Q: The target is the archaeal cell division cycle protein 48 homolog AF_1297, with this sequence: MIAIDKKDKAVTLKVSEAKSYDAGRGIARIDPEVAYNLGLQTGDVIGIEGAKKTAALIWPGYPEDSNTGLIRIDGTVRRNAGVSIDDRVKVRKIQTATAEKVLFAPTQPLKIQGGEAYLAHNLEGRVISRGDAVELNIMGRRVDLVAISTKPAIDSVIISANTQIEISERPAKEIPSIPRVRTKI

The starting design is a 65-residue minibinder: MITLEELKKELGSDNVEVKEDPDYGVFIFIKGRNGEYVILSPPDNLDILLKKAKKAIKELEEAEQ

Predicted complex (target, then binder):
Amino acid sequence: MIAIDKKDKAVTLKVSEAKSYDAGRGIARIDPEVAYNLGLQTGDVIGIEGAKKTAALIWPGYPEDSNTGLIRIDGTVRRNAGVSIDDRVKVRKIQTATAEKVLFAPTQPLKIQGGEAYLAHNLEGRVISRGDAVELNIMGRRVDLVAISTKPAIDSVIISANTQIEISERPAKEIPSIPRVRTKI
Amino acid sequence: MITLEELKKELGSDNVEVKEDPDYGVFIFIKGRNGEYVILSPPDNLDILLKKAKKAIKELEEAEQ
């Protein structure tokens, strides 16, 4: 049997700019043939490794990008991966867990009280890696957040409608990093 | 309990914006020099929302002095 464990395979792709209508969604567009060879389907999560590791949801690449070896990610995902346009990244299928809780902090002075259900709905289906920047739209206002910690305390989680969302009143620069809880208890 | 129009009238200010989401209720956006507040409440709690908004406005003004 040639049972290739496709979730353990990786491919190197060249970073390209996301089209404007894809920006801010935490997605990556890759050639469907490349995705198929990695055992990926639309909506699956990939790990993206540049200078840093992050994650994104995959969507089908555009026909004009076929056979080019490109991955289209926006500026936020590029910053989270520590890469620039034309850099190369290693891409692989990863597993995630549904988030029970996520603590965010704003990047600028902002206080948010209430609205946990609205925030969970707005972020539903997003993949969140600890330390990553996350863009959020609150009734037409753009808010930039950083994921400070998650429960479970793993590298990447997916937000559901039941995820408990907390927003720190202190900006991300003022919050010490929290060690992973499972290695301490 | 006050109406949404009464609440908007009480909070009328260039730095305060009141928006209603049909599913999630009333949002109040308060702009200070250094921060914003978002206060969420079910529609039938507008009295509490007004109190919270007035408190937030006062706290922002005091922090800016």

Where do they meet?

A: The target site comprises a strand around Leu110 to Gln113, a helix bearing Ala117 and Tyr118, and a strand-and-loop region around Ile138, Met139 and Arg141. Residues numbered above 100 are always the target's, and the rest are the binder's. Initially, Tyr24, Phe27 and Phe29 cover the patch formed by Ala117, Tyr118, Ile138 and Met139. Lys19 and Asp21 lie against Met139, and Glu17 forms a salt bridge with Arg141. All structures and effects here are computed, with outcomes taken from interface scores rather than experiments.

Q: How does a candidate with p.Asp23Lys in a loop and p.Ile48Glu in the second helix compare?

A: The modelled interface improves, and this candidate becomes the parent sequence. Neither position holds a lasting contact with the target before or after. Elsewhere, the binder's third strand gains backbone hydrogen bonds, from Glu36 to Pro109 and from Leu40 to Gln113. The effect seems indirect, and neither substitution can be credited alone.

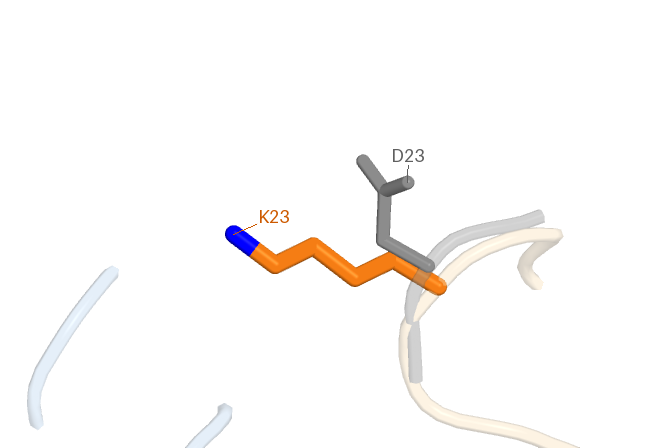
The binder's p.Asp23Lys, with no target residue near enough to draw; close-ups show old side chains in gray, new ones in orange and target residues in blue. Here and below, any dashes link polar atoms that lie close in one sampled model; the discussion ignores those that don't recur across predictions.

Q: What about p.Glu17Val, in the first strand?

A: The score is essentially unchanged, so the parent sequence stays. Valine gives up the salt bridge with Arg141 and makes no regular target contact, while Leu40 gains one with Tyr118. That salt bridge appears dispensable.

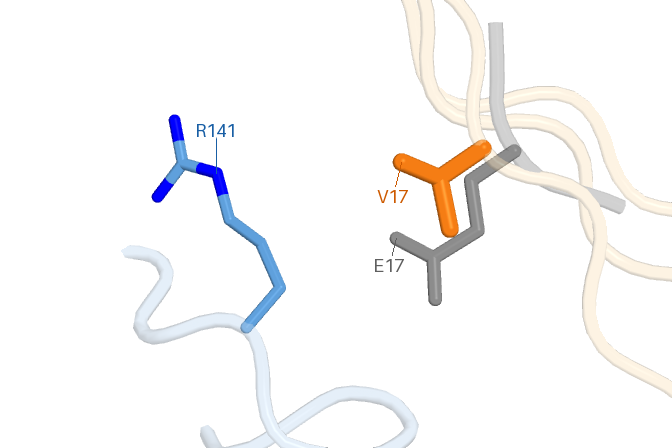
The p.Glu17Val substitution near target Arg141.

Q: And p.Glu36Ile, in the third strand?

A: It is predicted to weaken binding and is not kept. Glu36 pairs its backbone with Pro109 and Lys111, whereas isoleucine only grazes Pro109. Leu40 also loses touch with Gly114. Although the lost hydrogen bonds belong to the backbone, the side chain seems to influence how this strand sits against the target.

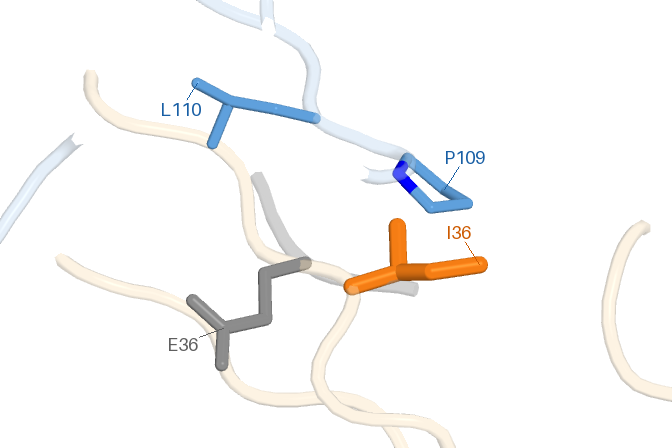
Position 36 with p.Glu36Ile, alongside target Pro109 and Leu110.

Q: How does p.Asp21Tyr, in the first strand, fare?

A: The calculation disfavors it, and the parent sequence stands. Tyrosine retains aspartate's contact with Met139 and adds a hydrogen bond to that residue's backbone, and Glu17 now reaches Met139 too. However, Lys19 loses its own hydrogen bond there, Phe29 leaves Ile138, and Leu40 leaves Gly114. The large ring may make its bond at its neighbors' expense.

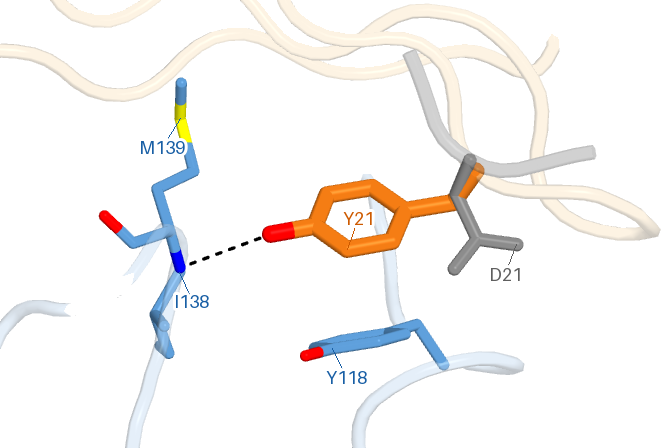
The p.Asp21Tyr substitution with target Tyr118, Ile138 and Met139.

Q: What happens with p.Glu17Arg together with p.Val38Pro?

A: This candidate is far inferior by the score and is dropped. It cannot be placed reliably on the target, so only the old contacts offer clues. Val38, in the third strand, makes backbone hydrogen bonds with Lys111 and Gln113, and proline lacks the amide hydrogen such pairing needs. Arginine at 17 also puts a positive charge where glutamate paired with Arg141. Either could contribute.

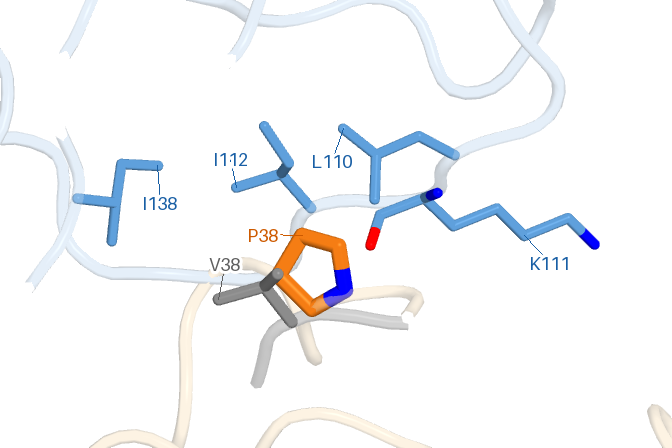
The p.Val38Pro substitution laid over the parent sequence's pose, with target Leu110, Lys111, Ile112 and Ile138.

Q: What does p.Leu40Gln do, further along the third strand?

A: It is predicted to strengthen binding greatly, giving a new parent sequence. Leucine rests against Gly114 and Gly115, with its backbone bonded to Gln113. Glutamine keeps that bond and the Gly115 contact, and adds a hydrogen bond to the Gly115 backbone. Ile39 also settles against Gln113. Glycines leave a loop's backbone accessible, which probably suits an amide side chain better than a hydrocarbon.

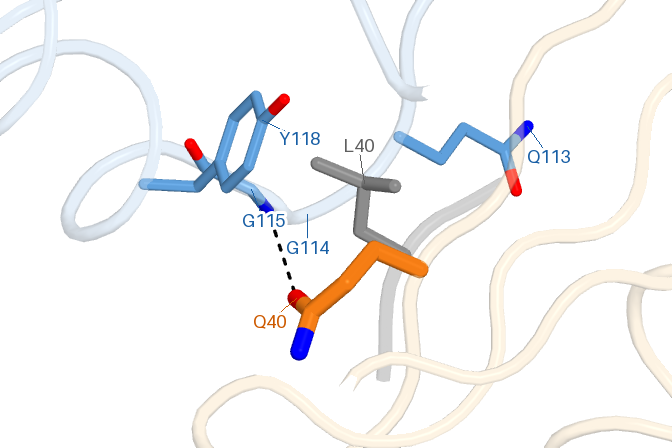
The p.Leu40Gln substitution beside target Gln113, Gly114, Gly115 and Tyr118.

Q: Suppose p.Tyr37Met is combined with p.Gln40Leu?

A: The modelled interface deteriorates sharply, and neither is retained. Tyr37 lies against Lys111 and Gln113, but methionine only brushes Leu110 and Lys111. Leu40 loses glutamine's hydrogen bonds to Gln113 and Gly115, and Ile39 comes away from Gln113. Undoing the earlier gain at 40 plausibly explains much of this, though methionine's share is unknown.

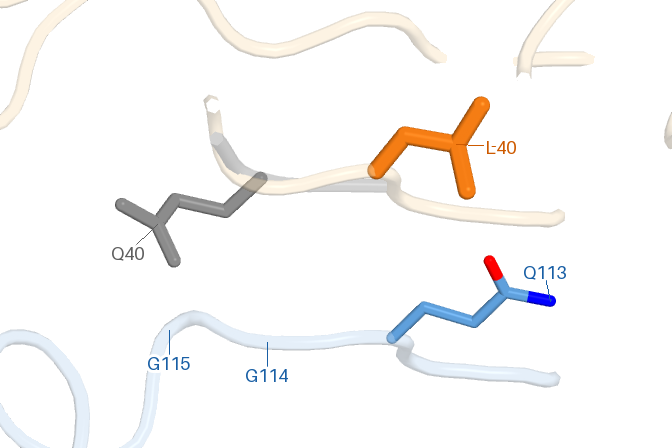
Position 40 with p.Gln40Leu, next to target Gln113, Gly114 and Gly115.

Q: How about p.Asp21Phe with p.Glu59Val, the latter in the second helix?

A: The pair is strongly disfavored by the calculation and is set aside. No dependable binding arrangement emerges. In the parent sequence, Asp21 contacts Met139 and Glu59 lies just within reach of Lys111. Crowding by phenylalanine would fit the tyrosine result, but removing the acid near Lys111 may also matter.

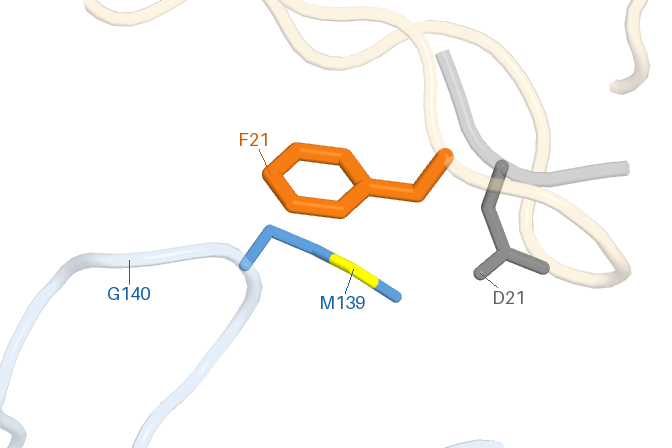
The p.Asp21Phe substitution with target Met139 and Gly140.

Q: And p.Asp21Trp with p.Glu36Gln?

A: These are predicted to weaken binding severely, so the parent sequence remains. Again the binder's placement is too uncertain to read new contacts. Tryptophan brings still more bulk beside Met139. Glu36 by now has a salt bridge with Arg141 as well as its backbone pairing, and neutral glutamine cannot supply that charge. The two effects cannot be separated.

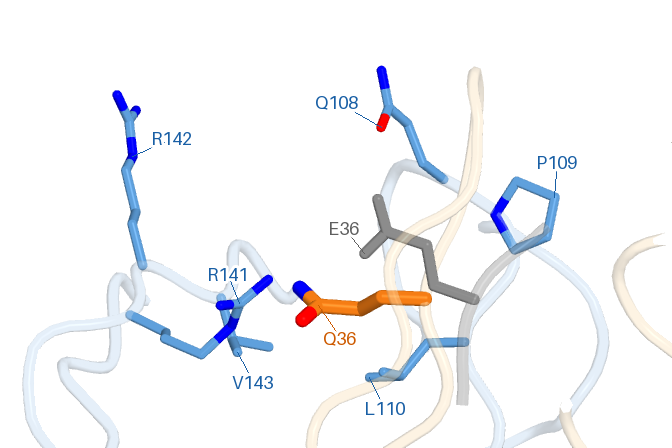
The p.Glu36Gln substitution among target residues including Pro109, Leu110 and Arg141.

Q: What is the effect of p.Tyr37Ile alone?

A: It is inferior by the score and is not carried forward. Isoleucine only skims Lys111 and Gln113, where tyrosine makes solid contact, although Glu36 picks up Leu110. A shorter, branched side chain probably cannot reach along these long target side chains.

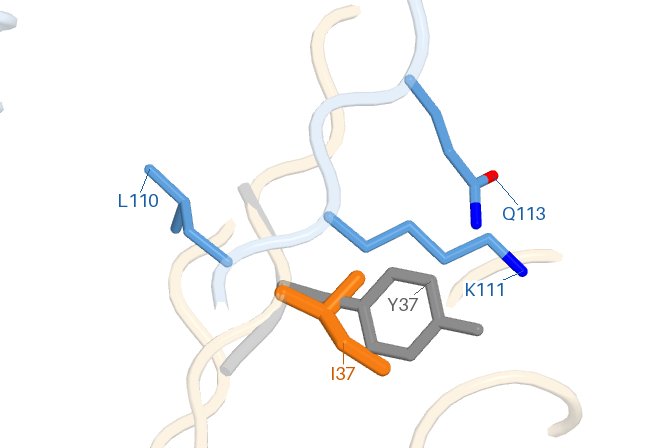
Position 37 with p.Tyr37Ile, facing target Leu110, Lys111 and Gln113.

Q: What about p.Val38Ile, next door?

A: The calculation favors it, and it joins the parent sequence. Isoleucine preserves valine's backbone hydrogen bonds with Lys111 and Gln113 and adds contact with Leu110. Both residues are beta-branched and suit a strand, so the extra carbon likely fills hydrophobic space without disturbing the pairing.

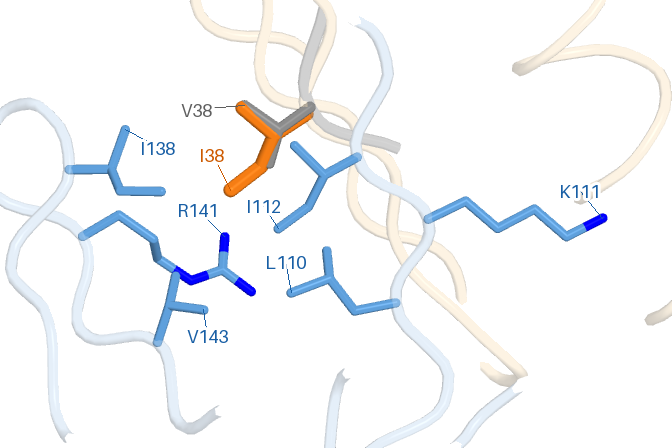
The p.Val38Ile substitution amid target Leu110, Lys111, Ile112, Ile138, Arg141 and Val143.

Q: How does p.Gly35Lys, in the loop before that strand, compare?

A: Predicted binding stays about level, and glycine is kept. Glycine is only marginally in contact with Pro109. Lysine reaches Lys111 but brings a like charge close to it, so the added contact and the repulsion may cancel.

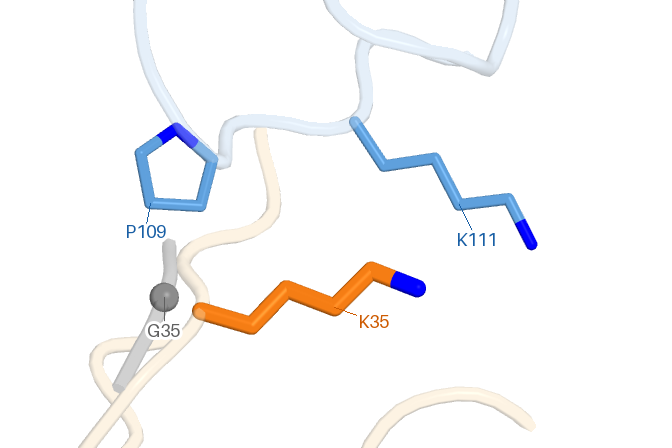
The p.Gly35Lys substitution near target Pro109 and Lys111.

Q: What follows from p.Tyr37Arg with p.Gln40Asn?

A: The score hardly moves, leaving the parent sequence in place. Arginine keeps contact with Lys111 despite their like charges, but loses Gln113, as does Ile39. Meanwhile Ile38 gains Ile112. Asparagine gives up Gly114 yet reproduces glutamine's hydrogen bonds to Gln113 and the Gly115 backbone. This suggests that the amide matters at 40 and that 37 need not be aromatic, though the substitutions could be offsetting each other.

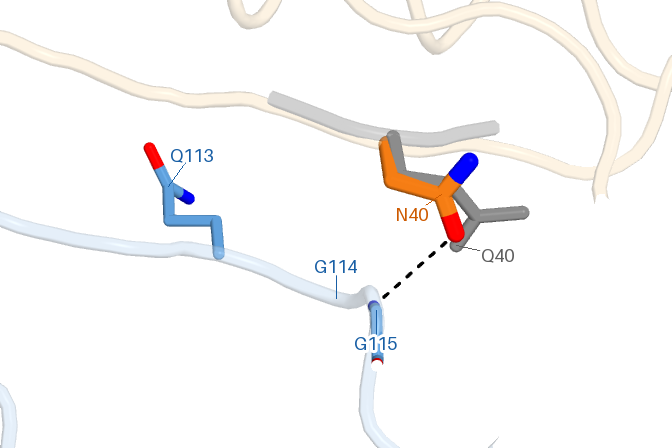
Position 40 with p.Gln40Asn, beside target Gln113, Gly114 and Gly115.

Q: And p.Asp21His?

A: The modelled interface is about as good as before, so aspartate stays. Histidine maintains the Met139 contact and also reaches Tyr118, without a clear benefit. Its smaller, polar ring may fit where tyrosine's is disruptive.

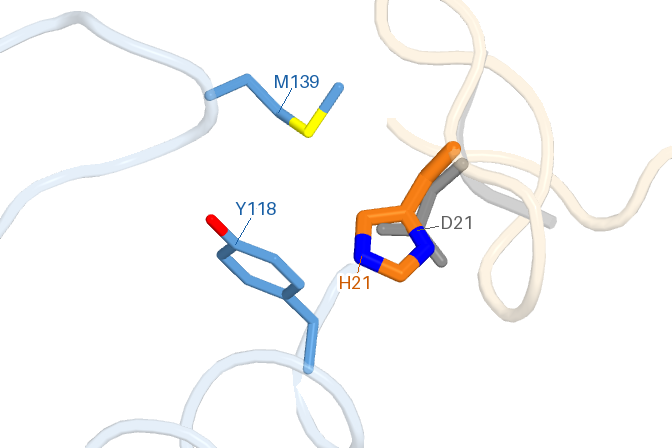
The p.Asp21His substitution with target Tyr118 and Met139.

Q: What does p.Phe27Leu do, in the second strand?

A: It is far inferior by the score and is discarded. Phenylalanine spans Tyr118, Ile138 and Met139, whereas leucine reaches only Met139. Phe29 also loses Met139, and a new contact between Glu36 and Leu110 does not compensate. The broad ring appears necessary to bridge this hydrophobic patch.

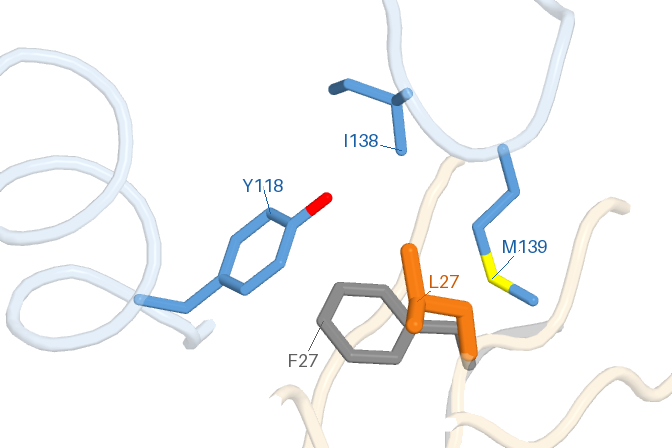
Position 27 with p.Phe27Leu, against target Tyr118, Ile138 and Met139.

Q: How do p.Glu36Asn and p.Tyr37Asp fare together?

A: The calculation heavily disfavors them, and the parent sequence is unchanged. Asn36 loses the backbone pairing with Pro109 and Lys111 and the salt bridge with Arg141, leaving only slight contact with Leu110. Asp37 retains Lys111 but not Gln113. Glu17 regains its salt bridge with Arg141 and Ile38 reaches Ile112, without rescuing the candidate. Both shortened side chains may help loosen this end of the strand.

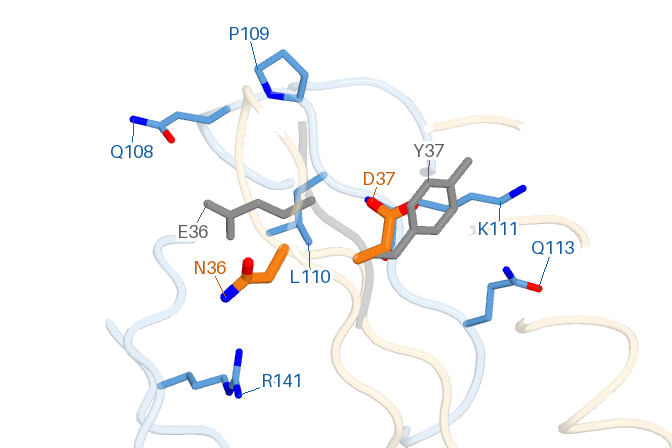
The p.Glu36Asn and p.Tyr37Asp substitutions with target residues including Pro109, Leu110, Lys111, Gln113 and Arg141.

Q: Which design is best overall?

A: The one carrying p.Asp23Lys, p.Val38Ile, p.Leu40Gln and p.Ile48Glu. It is far superior to the start by the score, and its interface is predicted with confidence. Its sequence is: MITLEELKKELGSDNVEVKEDPKYGVFIFIKGRNGEYIIQSPPDNLDELLKKAKKAIKELEEAEQ

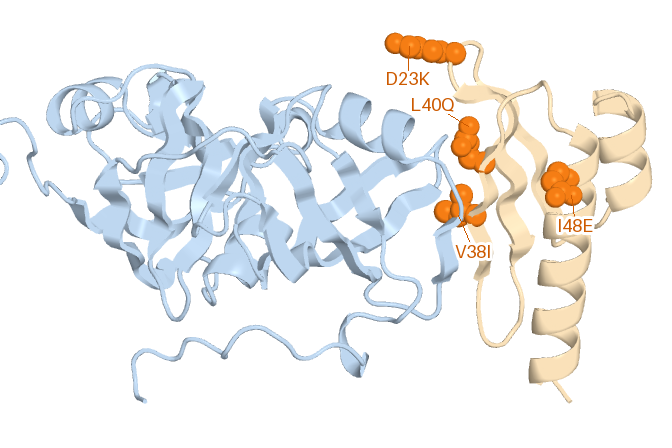
The whole final complex, with the target in pale blue, the binder in pale orange and side chains that differ from the start as orange spheres.

Q: What does this target want from a binder?

A: The predictions favor a binder strand, here residues 36 to 40, that pairs its backbone with the target from Pro109 to Gln113. Along it they favor glutamate at 36 near Arg141, a long side chain such as tyrosine at 37 over Lys111, and isoleucine at 38 against Leu110. At 40 they favor an amide that can hydrogen-bond to the Gly115 backbone.

Beside the strand, aromatic rings at 24, 27 and 29 cover the patch around Tyr118, Ile138 and Met139, with direct evidence only for Phe27. Lys19 and a modest polar residue at 21 complete the contact with Met139.

The predictions argue against shrinking Phe27, tyrosine at 21, isoleucine at 36 or 37, and leucine at 40. Other large rings at 21 and proline at 38 are also suspect, though they appear only alongside other substitutions. An added contact is not enough by itself, and is best judged by whether the strand pairing and the aromatic cover survive it.